The target is the DUF3263 domain-containing protein from Kocuria.

Target sequence: MTTTTEEHPTALAGDAPDVLDEFERAMLDLEGQRFKYAGIKRDAITKLMVEHGYRDHSPDIRFYQILNTLIERPAAWEYAPALMKRLAEKRSL

Starting nanobody, the binder: QVQLVESGGGLVQAGGSLRLSCAASGFTKIPFQMAWYRQAPGKEREWVAAIYILSGTIKYADSVKGRFTISRDNAKNTVYLQMNSLKPEDTAVYYCYVFRAKKYWGQGTQVTVSA

Here is the predicted structure of the unmutated complex.
């Protein structure tokens, strides 16, 4: 059983800081997931954001602000290529 | 047809400065990331500094914080690395890097810092 910290990449020296952390992967998983009702998705977003320390008035707005920055990350394109392509197309990128 | 052309490398004494430039051409859409990497003899290529274009975020490797400055010309796809207070340990081939769905690498420019 491993008790390592390599799952939380932050701005590091050395090789490119292009590793998705647990939060970023969860955001991509959540956005790629189908929800029967929009309220269920909003509640899941709120729960995820609160679990990671985001206490914003509109956690869904902050979620999409962060999610949209993942387009500039090669690791996000490797992890969820169809989602990244869709997000880039929606923004005319 | 994408081309990354580095310039500004050379020989400099410790404590000196150099300014690297990278002209990126052939991109039809805005890049997502522009960065500098370096590779010293016998070592693996390491990240130095990056600009994330959409967010405007700038990041540096710890070994260069406070000495190096990455910047970008808003009117061009040109990225710069101002290197101050150079040390012999900064000796390396410096590579321009651009991410736009694919990863693109320049040919590199040699920086040699003498004691």
């Amino acid at each position: 059983m491993t008790t390592t910290t390599e799952e939380h990449p932050t701005a590091l020296a050395g090789d490119a800081p292009d590793v998705l952390d647990e939060f970023e992967r969860a955001m991509l998983d959540l956005e790629g997931q189908r929800f029967k009702y929009a309220g269920i998705k909003r509640d899941a977003i709120t729960k995820l954001m609160v679990e990671h320390g985001y206490r914003d008035h509109s956690p869904d707005i902050r979620f999409y602000q962060i999610l949209n920055t993942l387009i500039e990350r090669p690791a996000a394109w490797e992890y969820a290529p169809a989602l990244m392509k869709r997000l880039a197309e929606k923004r005319s990128l | 047809q994408v081309q990354l052309v580095e310039s500004g490398g050379g020989l400099v004494q410790a404590g000196g400065s150099l300014r690297l430039s990278c002209a990126a051409s052939g991109f039809t859409k805005i890049p997502f990331q522009m960065a500098w990497y370096r590779q010293a003899p016998g070592k693996e290529r390491e990240w130095v500094a990056a600009i994330y274009i959409l967010s405007g975020t700038i990041k540096y490797a710890d070994s260069v914080k406070g000495r190096f400055t990455i910047s970008r010309d808003n009117a061009k796809n040109t990225v710069y690395l101002q290197m101050n207070s150079l040390k012999p340990e900064d000796t390396a081939v410096y590579y321009c890097y651009v991410f736009r769905a694919k990863k693109y690498w320049g040919q590199g420019t040699q920086v040699t810092v003498s004691a």

The structures discussed here are models, and every binding effect was predicted by scoring those modelled interfaces, not measured; residues are numbered sequentially along each chain as shown.

The first variant joined three swaps, F32Y in CDR1 with Y52D and S55Y in CDR2, and its engagement with the target likely faded, by a wide margin. In the starting design, Phe32 lay against the target's Ile71, Glu72, Trp77 and Leu93. Tyr52 touched Glu72, and Ser55 hydrogen-bonded to that same glutamate through both its backbone and its side chain. With the swaps in place, the model gave no reliable placement for any of the three. One plausible contributor is Asp52, which would set a negative charge beside the target's Glu72, but the swaps were not tested apart. The starting design remained the current lead.

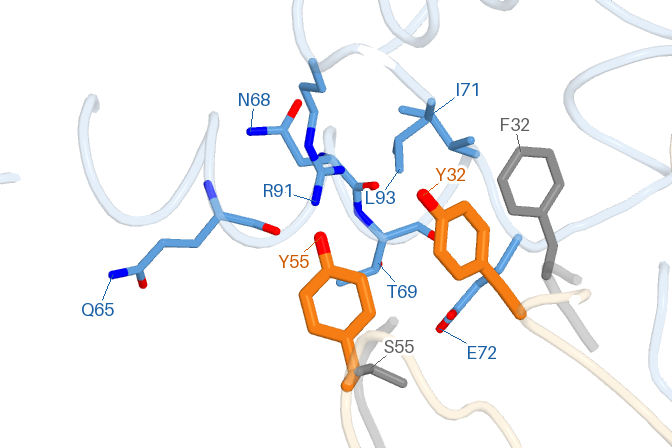
F32Y and S55Y, with the variant laid onto the earlier design's pose, near the target's Ile71, Glu72 and Leu93; the old side chains are gray, the new ones orange and the target's residues blue. Each close-up shows one of several predicted models, with close polar atoms joined by dashes; the text follows the consensus of the predictions, so the two can differ.

As a variant of the current lead, the combination of Y52T, I53V and K59W, all in CDR2, was predicted to be a stronger binder of the target. Thr52 still touched the target's Glu72, and Val53 kept the backbone hydrogen bond to it that Ile53 had made. The clearer change was at position 59, where Lys59 had made no steady contact and Trp59 now lay against the target's Arg73. The binder also shifted, and the side chain of Gln33 gained a hydrogen bond to the backbone of Glu72. Trp59 may have helped by offering a broad aromatic surface in place of a positive charge near Arg73, though the three swaps came together. This variant became the current lead.

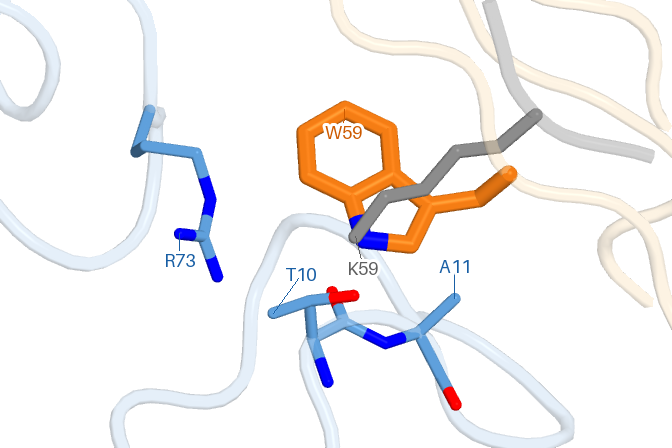
K59W, near the target's Thr10, Ala11 and Arg73.

Binding was evaluated for K29E plus F32Y, both in CDR1, a pairing predicted to hurt binding severely. Lys29 had rested on the target's Leu93, while Phe32 sat among Ile71, Glu72, Trp77 and Leu93. Neither replacement could be placed with confidence. Tyrosine keeps the aromatic ring but adds a polar hydroxyl, which may suit this largely nonpolar group of target residues poorly. The charge reversal at position 29 could matter as well, and the pair cannot be separated. The lead was unchanged.

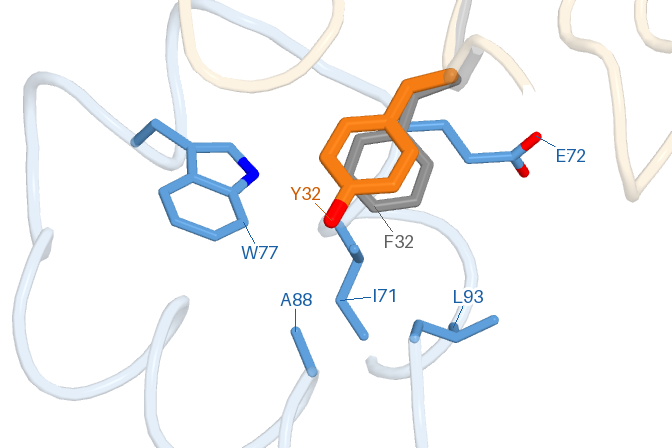
F32Y, with the variant laid onto the earlier design's pose, near the target's Ile71, Glu72, Trp77 and Leu93.

Seemingly, the predicted affinity of the variant with Q33E in CDR1 and W59K in CDR2 was far lower than that of the current lead. Gln33 had used its side chain to hydrogen-bond to the backbone of the target's Glu72, and Trp59 had covered Arg73. Both contacts lost their dependable placement. Each swap would put a charge near a target residue of the same sign, Glu33 by Glu72 and Lys59 by Arg73, so repulsion is a reasonable inference. The lead stayed in place.

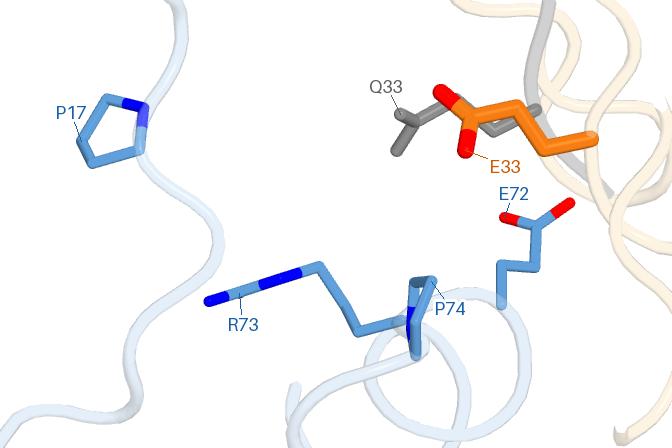
Q33E, near the target's Pro17, Glu72, Arg73 and Pro74.

Once T57I in CDR2 and K103H in CDR3 were adopted, the binder was predicted to bind the target more tightly. Thr57 had made no steady contact, whereas Ile57 settled against the target's Thr69. Lys103 had formed a salt bridge with the target's Glu78; His103 gave that up for a marginal contact with Pro74. Elsewhere, Gln33 and Tyr97 gained contact with Pro74, while Phe99 lost its contact with Glu72. The added nonpolar bulk of Ile57 may have outweighed the lost salt bridge, but no variant tested either swap alone. This design became the current lead.

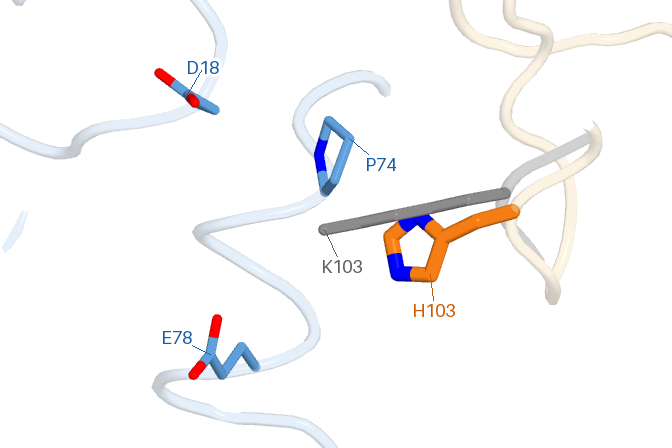
K103H, near the target's Asp18, Pro74 and Glu78.

For the variant carrying A50V in CDR2 and F99I in CDR3, predicted affinity decreased sharply relative to the current lead. Ala50 had touched the target's Pro17, and Phe99 had lain against Pro74 and Trp77. The model held neither new side chain in a trustworthy position. Isoleucine is nonpolar like phenylalanine but has no aromatic ring to set against Trp77, which may be part of the reason. How much A50V contributed is unknown. The lead was retained.

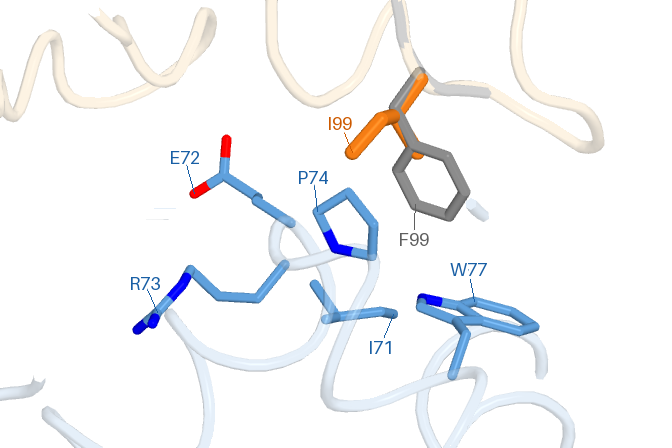
F99I, with the variant laid onto the earlier design's pose, near the target's Glu72, Pro74 and Trp77.

The variant with F32W in CDR1 and F99M in CDR3 likely lost much of its engagement with the target. Here the model did show the new contacts. Trp32 kept all four of Phe32's partners, the target's Ile71, Glu72, Trp77 and Leu93, and added Ala88. Met99 held on to Pro74 and picked up Glu72 and Arg73, but lost Trp77, and the binder's pose shifted. Losing the aromatic ring at position 99 could have contributed, yet the contacts alone do not explain so large a drop. The lead did not change.

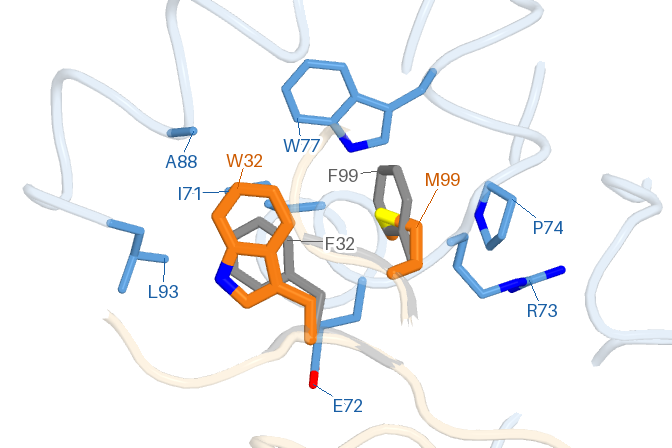
F32W and F99M, with the old binder laid onto the new pose, near the target's Ile71, Pro74, Trp77 and Ala88.

As a variant of the current lead, Q33R in CDR1 with L54F in CDR2 was predicted to be a much weaker binder of the target. Gln33 had hydrogen-bonded to the backbone of the target's Glu72 and touched Pro74. Leu54 had lain against Glu72 and Leu93 while its backbone hydrogen-bonded to Glu72. Neither new side chain found a position the model could support. Both are larger than the ones they replaced, so crowding is possible. The lead carried on as before.

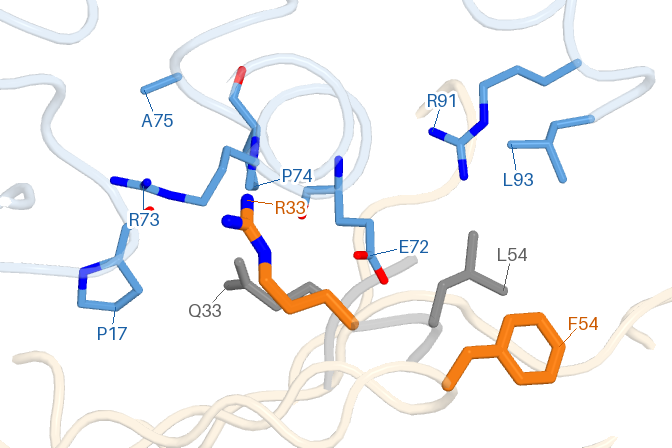
Q33R and L54F, with the variant laid onto the earlier design's pose, near the target's Glu72, Pro74 and Leu93.

Binding was evaluated for S55Y and W59Y in CDR2 together with Y97V in CDR3, a set predicted to hurt binding plainly, though less drastically than the other losing variants so far. Tyr55 kept its contact with the target's Thr69 and its backbone hydrogen bond to Glu72, added Asn68, and exchanged its side-chain hydrogen bond to Glu72 for one to Arg91. Tyr59 kept only Pro17, where Trp59 had also covered Asp15, Ala16 and Arg73. Val97 lost Tyr97's contact with Pro74. The pose shifted, with Thr52 gaining a hydrogen bond to Glu72 and Gln33 losing its own. The smaller aromatic surface at position 59 is a likely factor, though not an isolated one. The lead held.

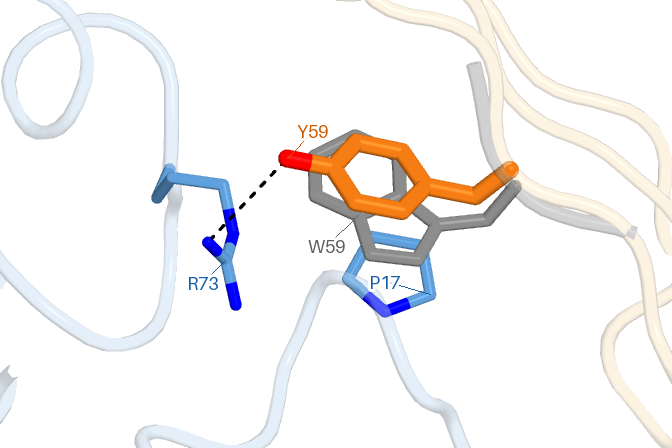
W59Y, with the old binder laid onto the new pose, near the target's Pro17 and Arg73.

Seemingly, the predicted affinity of the variant with A50Y, I57S and W59I, all in CDR2, was far lower than that of the current lead. Tyr50 still touched the target's Pro17, but Ser57 lost Thr69, and Ile59 lost everything Trp59 had covered, from Asp15 to Pro17 and Arg73. In the shifted pose, Lys29 gained contact with Leu93, while Gln33 lost Pro74 and Ser55 lost Thr69. Shrinking two side chains probably gave up too much contact surface. The lead was kept.

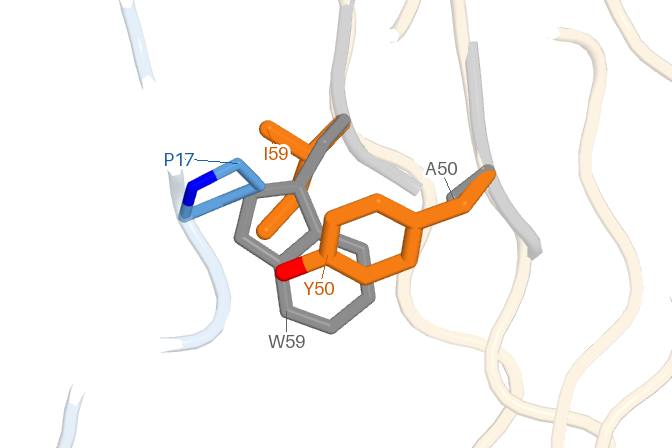
W59I and A50Y, with the old binder laid onto the new pose, near the target's Pro17.

Once F32L in CDR1 and I57H in CDR2 were adopted, the binder was predicted to bind the target much more loosely. Phe32 had contacted the target's Ile71, Glu72, Trp77 and Leu93, and Ile57 had contacted Thr69; neither successor was placed convincingly. Leucine stays nonpolar but lacks the ring that had faced Trp77, which may matter, although I57H could share the blame. The lead remained.

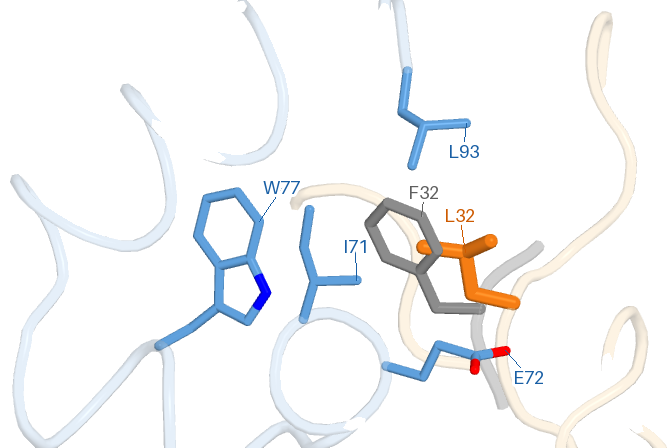
F32L, with the variant laid onto the earlier design's pose, near the target's Ile71, Glu72, Trp77 and Leu93.

For the variant with L54D in CDR2 and Y97F and F99D in CDR3, predicted affinity decreased heavily relative to the current lead. Leu54 had touched the target's Glu72 and Leu93, Tyr97 had touched Pro74, and Phe99 had covered Pro74 and Trp77. All three positions became uncertain in the model. The two aspartates would replace nonpolar side chains with negative charges, one of them next to Glu72, a poor match on simple chemical grounds. Y97F, the mildest change, cannot be judged from this set. The lead stood.

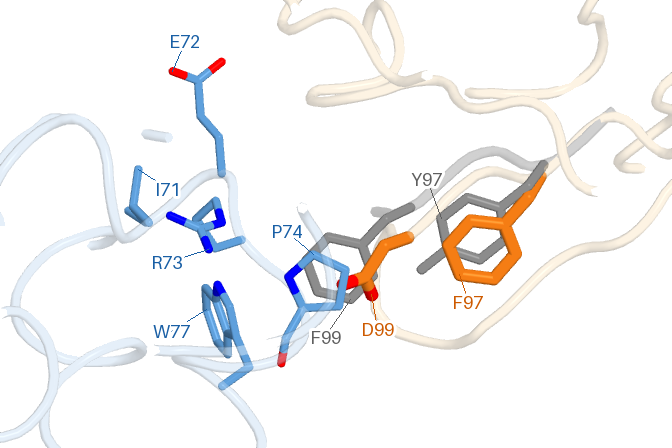
F99D and Y97F, with the variant laid onto the earlier design's pose, near the target's Glu72, Pro74 and Trp77.

The variant with K29R in CDR1 and T52V in CDR2 likely suffered a large loss of engagement with the target. Lys29 had made only slight contact with the target's Leu93, and Thr52 had touched Glu72. Neither replacement was modelled dependably. Arginine preserves the positive charge, and valine is close to threonine in size but lacks its hydroxyl. The earlier contacts do not explain why such modest changes scored so badly. The lead was unaffected.

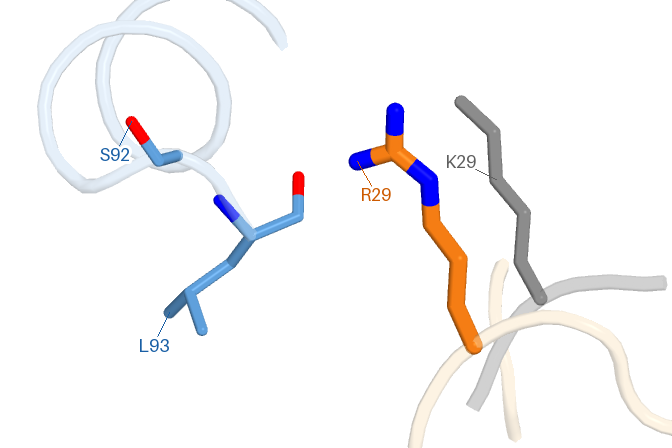
K29R, near the target's Ser92 and Leu93.

As a variant of the current lead, K29I in CDR1 with T52N and L54N in CDR2 was predicted to be a far weaker binder of the target. The slight contact of Lys29 with the target's Leu93, that of Thr52 with Glu72, and those of Leu54 with both residues all gave way to uncertain placements. Asn54 would put a polar group where a nonpolar side chain had met Leu93, a possible cause among three swaps. The lead persisted.

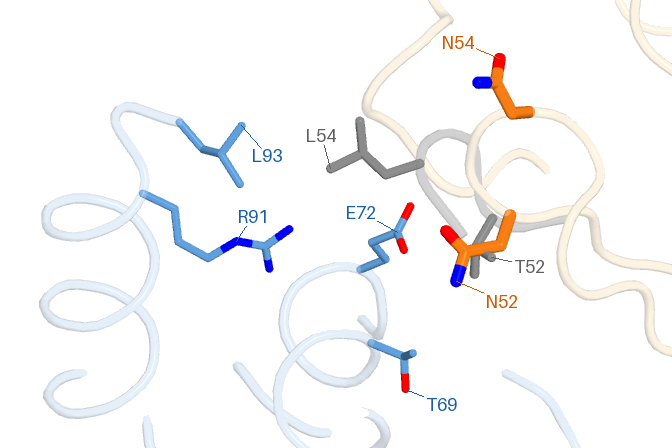
L54N and T52N, with the variant laid onto the earlier design's pose, near the target's Thr69, Glu72 and Leu93.

Binding was evaluated for Q33E in CDR1 with F99W in CDR3, a pair predicted to hurt binding badly. Gln33 had hydrogen-bonded to the backbone of the target's Glu72 and touched Pro74, while Phe99 had covered Pro74 and Trp77. Neither new side chain was positioned with any certainty. As before, Glu33 would bring a negative charge close to Glu72, but the larger ring at position 99 may also have been hard to fit. The lead was not replaced.

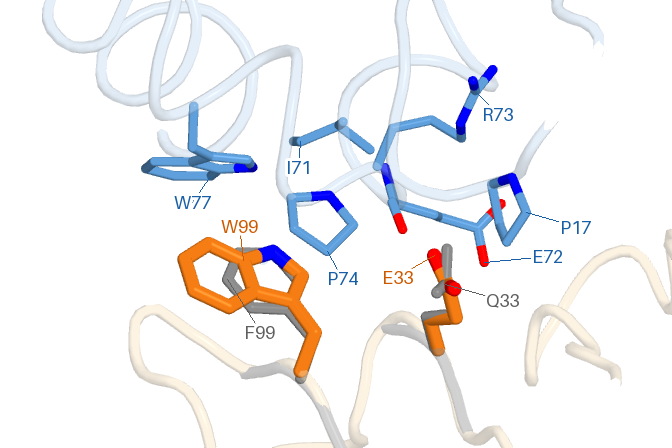
F99W and Q33E, with the variant laid onto the earlier design's pose, near the target's Glu72, Pro74 and Trp77.

Seemingly, the predicted affinity of the variant with L54A in CDR2 and F99W and R100H in CDR3 was far lower than that of the current lead. Leu54 had touched the target's Glu72 and Leu93, Phe99 had covered Pro74 and Trp77, and the side chain of Arg100 had hydrogen-bonded to the backbone of Leu93. None of these contacts could be confirmed in the new model. Alanine offers less nonpolar surface than leucine, one possible reason among several. The lead stayed as it was.

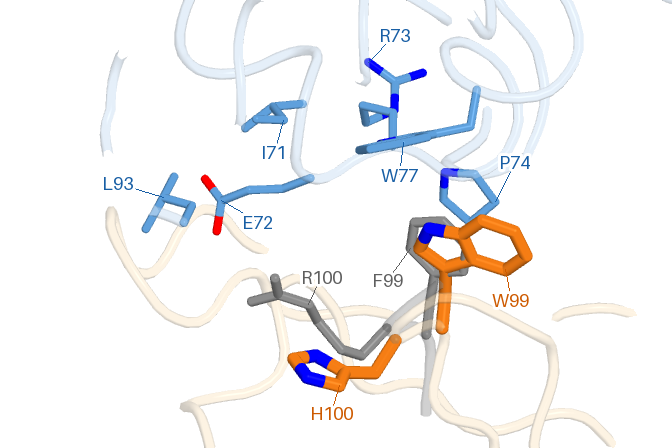
F99W and R100H, with the variant laid onto the earlier design's pose, near the target's Pro74, Trp77 and Leu93.

The best design overall was therefore the one that introduced T57I and K103H on top of Y52T, I53V and K59W. It was predicted to bind far better than the starting nanobody, with moderate confidence in its modelled interface.

Final design: QVQLVESGGGLVQAGGSLRLSCAASGFTKIPFQMAWYRQAPGKEREWVAAITVLSGIIWYADSVKGRFTISRDNAKNTVYLQMNSLKPEDTAVYYCYVFRAKHYWGQGTQVTVSA

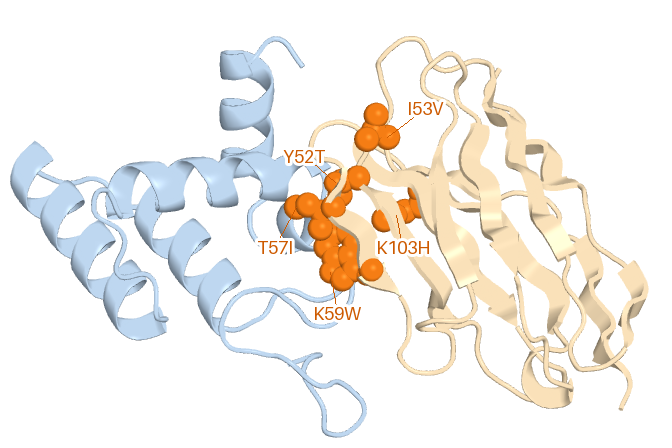
The whole final complex, with the target pale blue, the binder pale orange and the side chains that differ from the start shown as orange spheres.

What this target appears to want, so far as the predictions go, is a largely nonpolar binding face with a few well-placed polar contacts. Phe32 and Phe99 form its aromatic core, meeting Ile71, Trp77 and Leu93 on the target in the first case and Pro74 and Trp77 in the second. Every swap tried at either position accompanied a large predicted loss, even those to other aromatic residues, though always alongside another change. Leu54 is best kept as a mid-sized nonpolar residue against Leu93, since larger, smaller and polar replacements all appeared in losing variants. At position 59 the predictions favor tryptophan, which covers the target's Asp15 to Pro17 and Arg73; lysine, tyrosine and isoleucine all appeared in weaker designs. Isoleucine at position 57 suits Thr69 better than serine or histidine seemed to.

The target's Glu72 calls for hydrogen bonds: from the side chain of Gln33, from the backbones of residues 53, 54 and 55, and from the side chain of Ser55. Arg100 adds one to the backbone of Leu93. Acidic side chains near Glu72 are best avoided, as every variant that placed one at position 33, 52 or 54 was predicted to lose heavily. Because the swaps were always made in groups, these lessons describe favorable patterns, not the proven effect of any single residue.